Interface edits in a nanobody against a Microbulbifer histidine triad nucleotide-binding protein

The starting design is a 118-residue nanobody (VHH) modelled against the histidine triad nucleotide-binding protein of Microbulbifer, which it meets with all three CDRs and part of its framework.

Target sequence: MSKPSVFSRIIAGEVEADRVFEDEQCIVIRDRAPKAPTHLLIIPKKPLVNLLDAGAEDKPLLGHLLWVAAEMGRRLELDGYRLVMNNGPDAGQTVFHMHIHLLANRKMREQDLAE

Starting nanobody: QVQLQESGGGLVQAGGSLRLSCAASGSIDSIGPMGWYRQAPGKEREFVAAITWNGIAYYADSVKGRFTISRDNAKNTVYLQMNSLKPEDTAVYYCAVADELRYNHLYWGQGTQVTVSS

The two are predicted to dock like this:
């Protein structure tokens, strides 16, 4: 039996996390090593590795993750935020369970997109 | 917390092979993916290969078909079999492991030199 990802273990209640939102399709937690004063991870319960692992049947789930990101922005009253998904190891993916980073309350400049 | 011990680097002629090893010790219960990165002089560190706990492997395009990553979970050790080596593969190779309890945080080894002569 393969060891599930840390996110799957959090979803199953086996590992503690700072949960800020949960529904039937996803969970939102605070990152434990934040890169901004607000750093959330939006994580599908379906253990897709990244976008390359998604099929056409996953379009509603992907749209829902972006909707939840917007809902977090509204609930936290964020003036602006950046959403990042690292798709694959060459783009910095290190946990192979799809997640969207929401970064806010830090100055983020267009010139820093390729940082 | 997590200590990484790399071995297997060295000098080899083009077309040759090397096998790198990296053993993890310490607080290893939270180790998820293990992998290898490399840095050539004057270049940024780049991804080479990674392997999940359940054996799913990922490779950079430049090494696909020539390198094979594997892991022994009982020994918490990752291996990189490097075949058909090219001078372009010359770099310091770093072992990296993901600490899943800190999400996306990587521990790094000290690096081992691989030099491929033409």
């Amino acid at each position: 039996m393969s060891k599930p990802s840390v996110f799957s273990r959090i979803i199953a209640g086996e590992v503690e996390a700072d949960r800020v939102f949960e529904d039937e399709q996803c969970i939102v937690i605070r990152d434990r090593a934040p890169k901004a004063p607000t750093h959330l991870l939006i994580i599908p319960k379906k253990p897709l590795v990244n976008l390359l692992d998604a099929g056409a049947e996953d379009k509603p789930l992907l749209g829902h993750l972006l909707w939840v990101a917007a809902e977090m922005g509204r609930r936290l009253e964020l003036d602006g935020y950046r959403l990042v998904m690292n798709n694959g190891p060459d783009a910095g993916q290190t946990v192979f369970h799809m997640h969207i980073h929401l970064l806010a309350n830090r100055k983020m400049r267009e010139q820093d997109l390729a940082e | 917390q997590v200590q990484l011990q790399e071995s297997g680097g060295g000098l080899v002629q083009a077309g040759g092979s090397l096998r790198l090893s990296c053993a993890a010790s310490g607080s290893i219960d939270s180790i998820g993916p293990m992998g290898w990165y490399r840095q050539a002089p004057g270049k940024e560190r780049e991804f080479v290969a990674a392997i999940t706990w359940n054996g799913i492997a990922y490779y950079a395009d430049s090494v696909k078909g020539r390198f094979t990553i594997s892991r022994d979970n009982a020994k918490n050790t990752v291996y990189l079999q490097m075949n058909s080596l090219k001078p372009e593969d010359t770099a310091v190779y770093y072992c990296a492991v993901a600490d899943e309890l800190r999400y996306n945080h990587l521990y790094w080894g000290q690096g081992t030199q691989v030099t491929v002569s033409s």

Numbering is sequential along each chain, not an antibody scheme. Binder P33 (CDR1) and A50, T52 and Y58 (CDR2) surround target loop residue F96, while framework F47 rests on target P89. In CDR3, E100 meets target helix residue V6, Y103 lies against a largely hydrophobic target patch including F7 and L41, and N104 hydrogen-bonds to target T94 and H99.

All structures are computed, and every binding outcome is a prediction from the modelled interface, not a measurement. Each trial is compared with the parent, the best design up to that point.

1. L101F in CDR3 makes predicted binding stronger. The leucine only grazes target R32, whereas the phenylalanine lies against it, plausibly because a flat ring offers arginine a broader surface. Binder E100 also gains a salt bridge to target R9. The edit is carried forward.

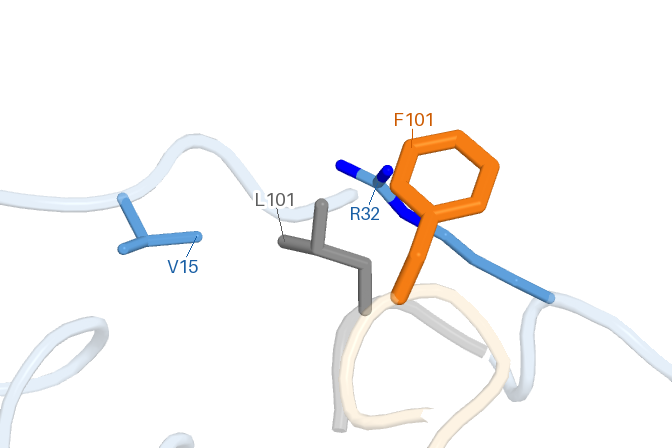
L101F beside target V15 and R32, with the old side chain gray, the new one orange and target residues blue. Each close-up shows one of several predicted models, with close polar atoms joined by dashes; the discussion ignores those that don't recur across predictions.

2. With P33F+R102E+N104D, predicted binding is much stronger. The pose shifts, and F33 reaches target T94 as well as F96. D104 keeps the hydrogen bonds to target T94 and H99 and adds others to N86 and H101, suggesting that this polar site suits a carboxylate. E102, like the arginine, makes only marginal contact. Framework Y37 and F47 gain hydrogen bonds to target P89 and D90, respectively, while binder Y103 loses some packing. No edit can be credited alone, and all three enter the parent.

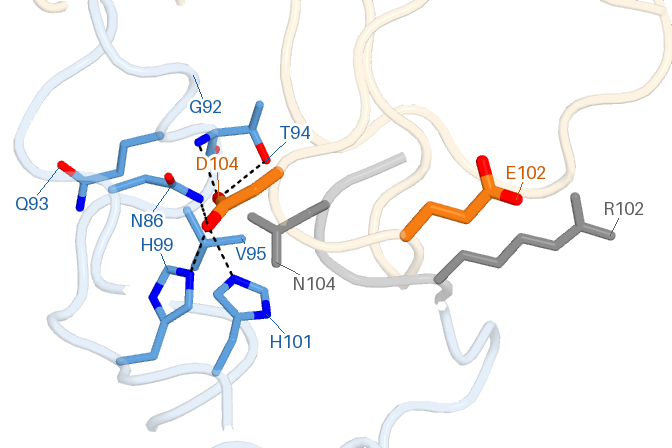
N104D and R102E, with target N86, T94, H99 and H101.

3. Y58W leaves predicted binding about the same. The larger CDR2 ring keeps contact with target F96 and extends to V49 and P89, but the added surface brings no evident benefit. The parent retains Y58.

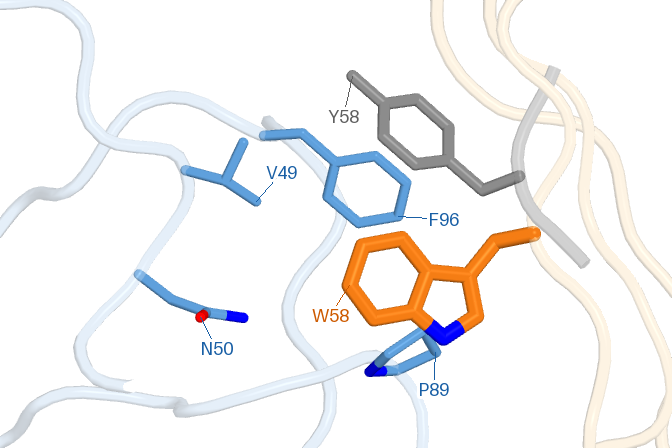
Y58W near target V49, P89 and F96.

4. For N54R+Y58F+F101I, predicted binding is much weaker. In the parent, N54 hydrogen-bonds to the backbone of target K3, Y58 touches target F96, and F101 spans target V6, V15 and R32. The variant cannot be placed reliably, so the fate of those contacts is unknown.

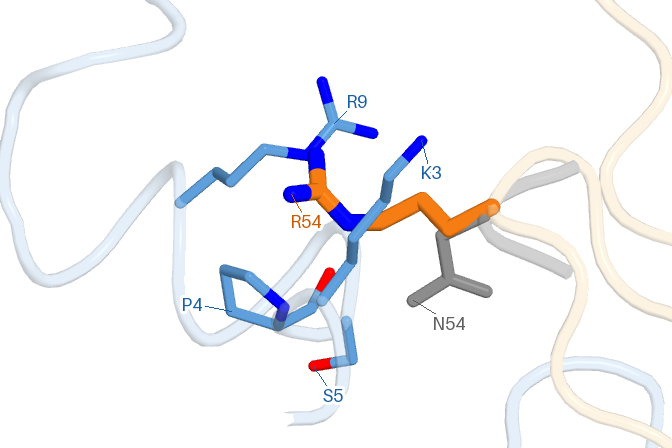
N54R laid onto the parent's pose, near target K3, P4, S5 and R9.

5. Y58K+E100T+D104K gives much weaker predicted binding. No dependable model of the complex emerges. The edits remove a ring from beside target F96, the acid paired with target R9, and the carboxylate at target H99 and H101. Any of these losses could contribute.

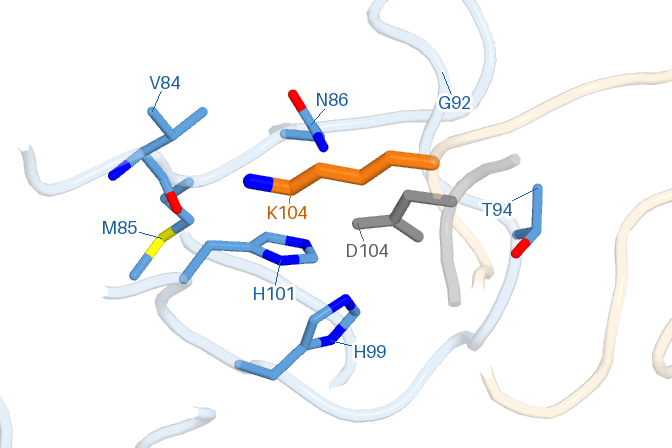
D104K superimposed on the parent's pose, with target N86, T94, H99 and H101.

6. Under F33L+N54D+Y103H, predicted binding becomes much weaker. L33 still touches target T94 and F96, and D54 keeps the bond to the target K3 backbone. H103 stays on target F7 and L41 but loses D31, and binder T52 leaves target F96. The smaller side chains may fit less snugly, though their effects are not separated here.

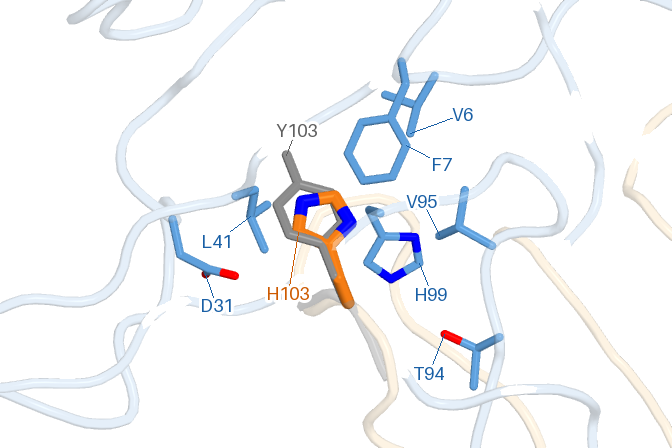
Y103H with target F7, D31 and L41.

7. L106Y in CDR3 makes predicted binding much weaker. The tyrosine preserves leucine's contact with target T94 and even adds a hydrogen bond to the backbone of target Q93. The contacts do not explain the decline.

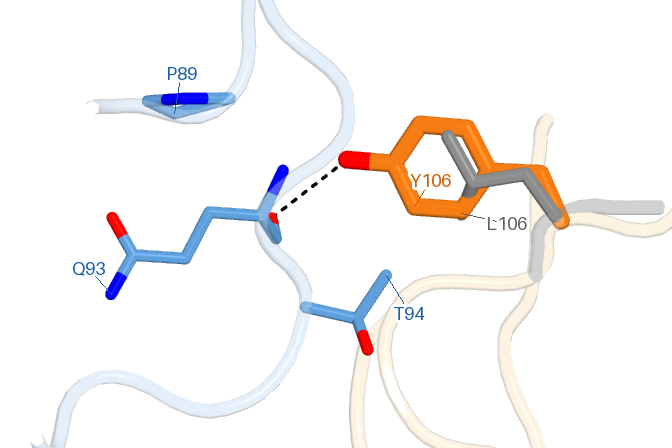
L106Y beside target P89, Q93 and T94.

8. After N54T, predicted binding is essentially unchanged. Threonine remains against target K3 without asparagine's hydrogen bond to its backbone, which suggests that this CDR2 bond contributes little. The edit is not kept.

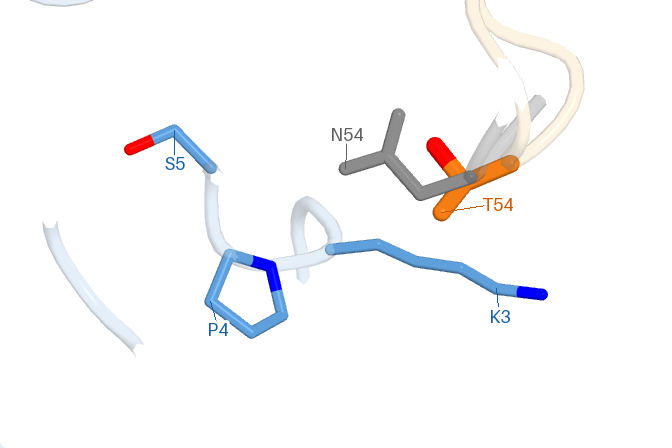
N54T next to target K3, P4 and S5.

9. Y103H alone yields much weaker predicted binding. Histidine retains target F7 and L41 and exchanges D31 for V95. A small polar ring may be a poor match for this mostly hydrophobic patch, and this edit could be enough to account for trial 6.

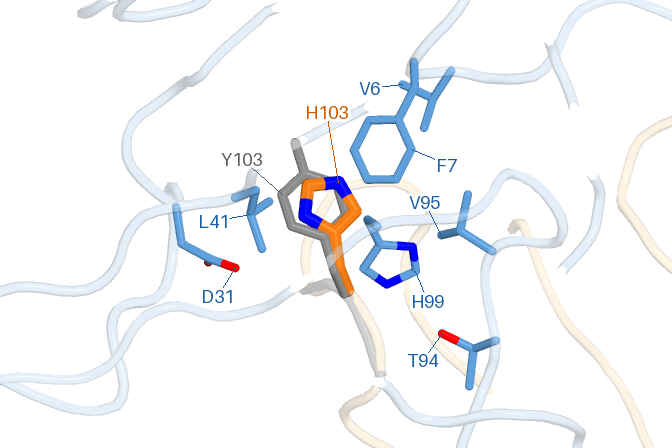
Y103H among target F7, D31, L41 and V95.

10. With N54S+Y103F+H105F, predicted binding is much weaker. S54 touches target S2 instead of K3, and F103 trades target D31 for V95. F105 cannot make the histidine's hydrogen bond to target K35 and only brushes T94. Lost polar contacts are a possible cause, but no edit is isolated.

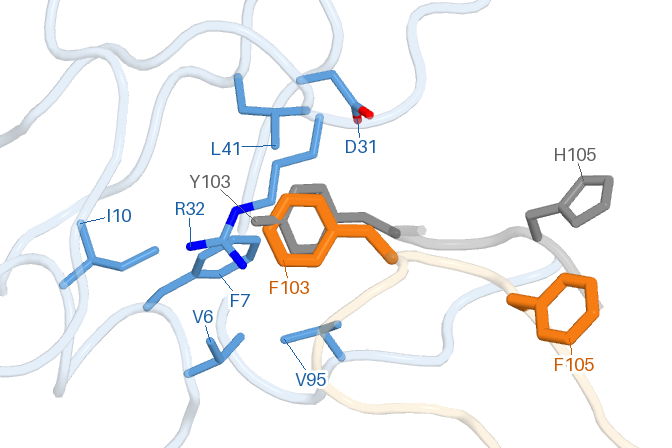
Y103F and H105F, with target F7, D31, L41 and V95.

11. F33L+A50M+E100D also leads to much weaker predicted binding. D100 still meets target V6 but loses the salt bridge to R9, probably because aspartate is shorter. L33 keeps the same partners, while M50 makes only glancing contact with target P89 and F96, where alanine had no steady partner. Binder Y37 also loses its packing against target P89. The cost may be shared among the edits.

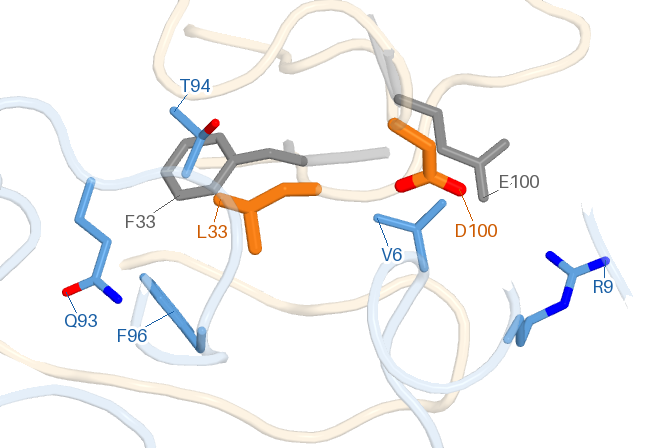
F33L and E100D, with target V6, R9, T94 and F96.

12. L106F makes predicted binding weaker. The ring touches target G92 in addition to T94, so lost contact is not the explanation. Together with L106Y, this suggests that the target loop accommodates leucine more readily than a rigid aromatic ring.

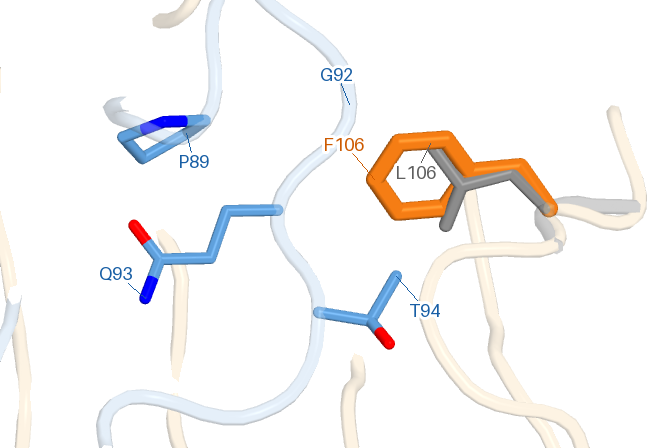
L106F beside target G92, Q93 and T94.

13. For A50V+Y58D+A98L, predicted binding is much weaker. The variant's placement is too uncertain to assign contacts. Judging from the parent, D58 would put a charge beside hydrophobic target F96, and L98 might crowd target T94, which the alanine already touches.

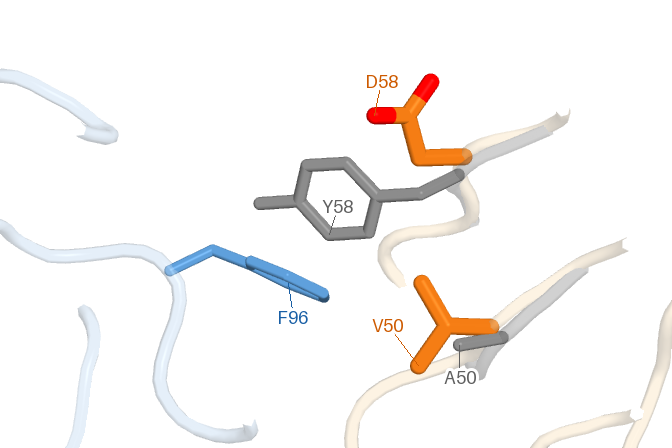
Y58D and A50V laid onto the parent's pose, beside target F96.

14. N54D+F101L+D104H results in much weaker predicted binding. H104 still touches target H99 and H101, but a bond to target D31 replaces the aspartate's hydrogen-bond network. L101 makes a backbone hydrogen bond to target R32 in place of the ring's packing, and D54 moves from target K3 to S2. The pose shifts, gaining CDR1 bonds to target K3 and losing the framework bonds to target P89 and D90. The new contacts apparently do not compensate.

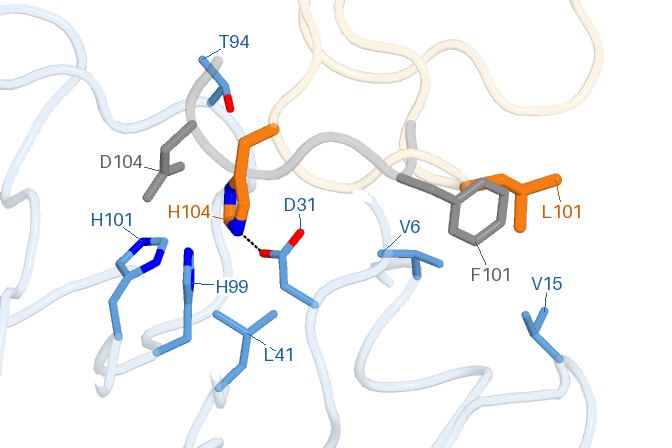
D104H and F101L, with target V6, V15, D31, H99 and H101.

15. With F33N+Y58G, predicted binding is much weaker. Both edits remove rings that flank target F96 in the parent. Loss of that hydrophobic cover is a reasonable inference, although the variant has no trustworthy pose to confirm it.

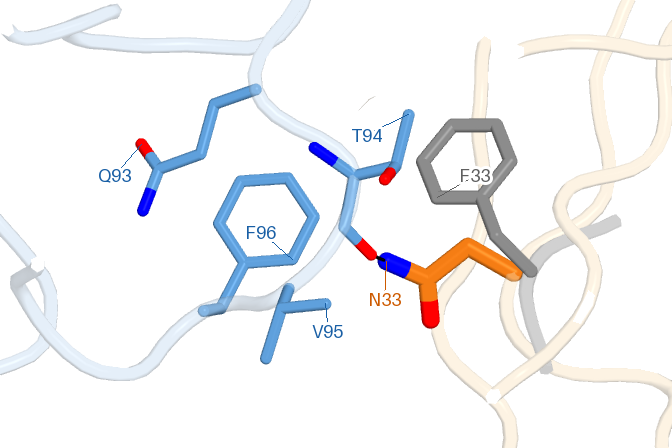
F33N near target T94, V95 and F96.

16. N54E+E100Y+D104T leaves predicted binding much weaker. E54 touches target K3 without the backbone bond, and Y100 offers target R9 a hydrogen bond instead of a salt bridge. T104 merely skims the site that aspartate engaged. As in trial 5, removing these two CDR3 acids is a likely but unisolated cause.

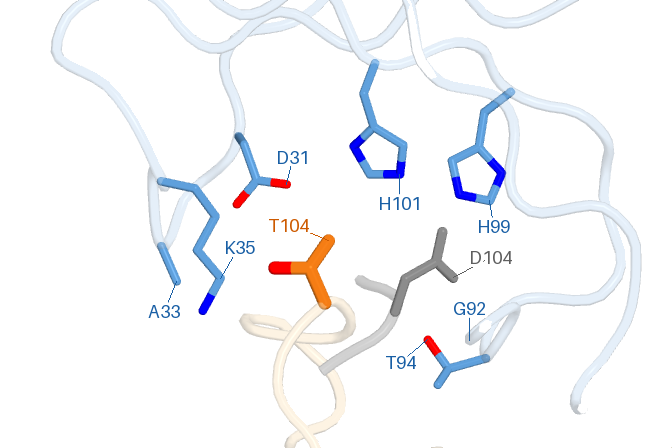
D104T with target K35, T94, H99 and H101.

17. F101I by itself makes predicted binding much weaker. Isoleucine keeps target R32 but no longer reaches V6 or V15. Nearby, binder Y103 loses target D31, and binder D104 loses its packing against target N86. The phenylalanine may therefore both cover the valines and help seat CDR3. This edit could also have contributed to trial 4.

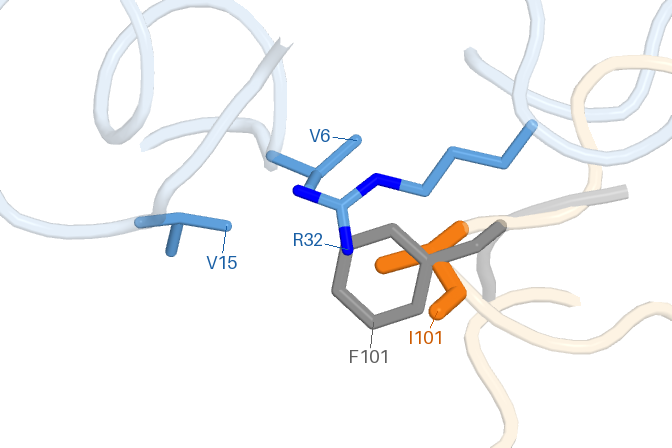
F101I beside target V6, V15 and R32.

18. With N54G+Y103P, predicted binding is stronger. P103 keeps target F7 and L41, gives up D31, and gains V95 and H99, while G54 loses the bond to target K3 and makes little contact. Contact with target D31 thus appears dispensable, and reaching V95 cannot be the whole explanation, since H103 and F103 reach it too. Proline may fit the nonpolar patch while stiffening the loop, but glycine's share is unknown. Both edits are carried forward.

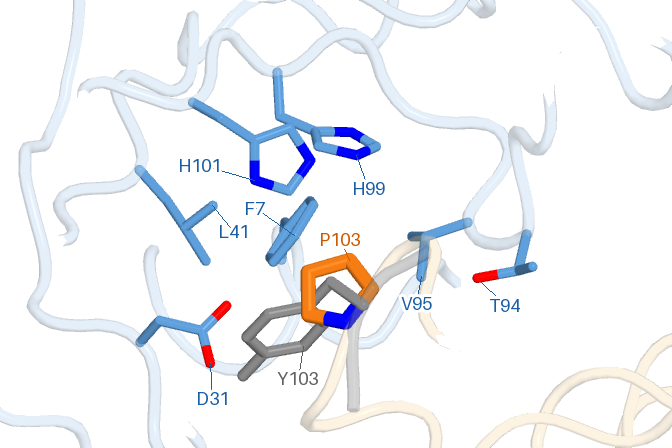
Y103P among target F7, L41, V95 and H99.

The best design overall comes from trial 18 and carries P33F+N54G+L101F+R102E+Y103P+N104D. Its predicted binding is much stronger than that of the starting design, and its interface is modelled with confidence.

Final nanobody: QVQLQESGGGLVQAGGSLRLSCAASGSIDSIGFMGWYRQAPGKEREFVAAITWGGIAYYADSVKGRFTISRDNAKNTVYLQMNSLKPEDTAVYYCAVADEFEPDHLYWGQGTQVTVSS

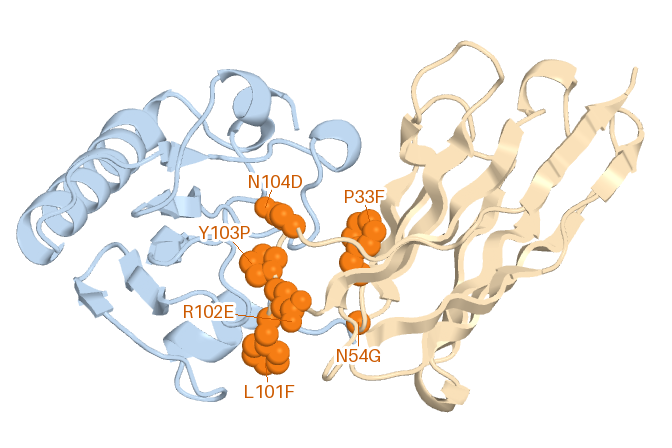
The final complex, with the target pale blue, the binder pale orange and side chains that differ from the start as orange spheres.

The predictions favor a binder whose CDR3 carries most of the interface: a glutamate at 100 long enough to reach target R9, phenylalanine at 101 across target V6, V15 and R32, and aspartate at 104 among target N86, T94, H99 and H101. The preference for F101 rests on single edits, whereas those for the acids are inferred from combinations. Around these, the favored design has compact, nonpolar P103 against target F7, L41 and V95, H105 bonded to target K35, and aliphatic L106 on target T94. Outside CDR3, aromatic rings at 33 and 58 flank target F96, and framework Y37 and F47 hold target P89 and D90. Position 54 appears not to need a hydrogen bond.

The predictions disfavor leucine or isoleucine at 101, histidine at 103 and aromatic rings at 106, even when those rings add contacts. With less certainty, they also argue against replacing E100 or D104, or removing the rings around target F96.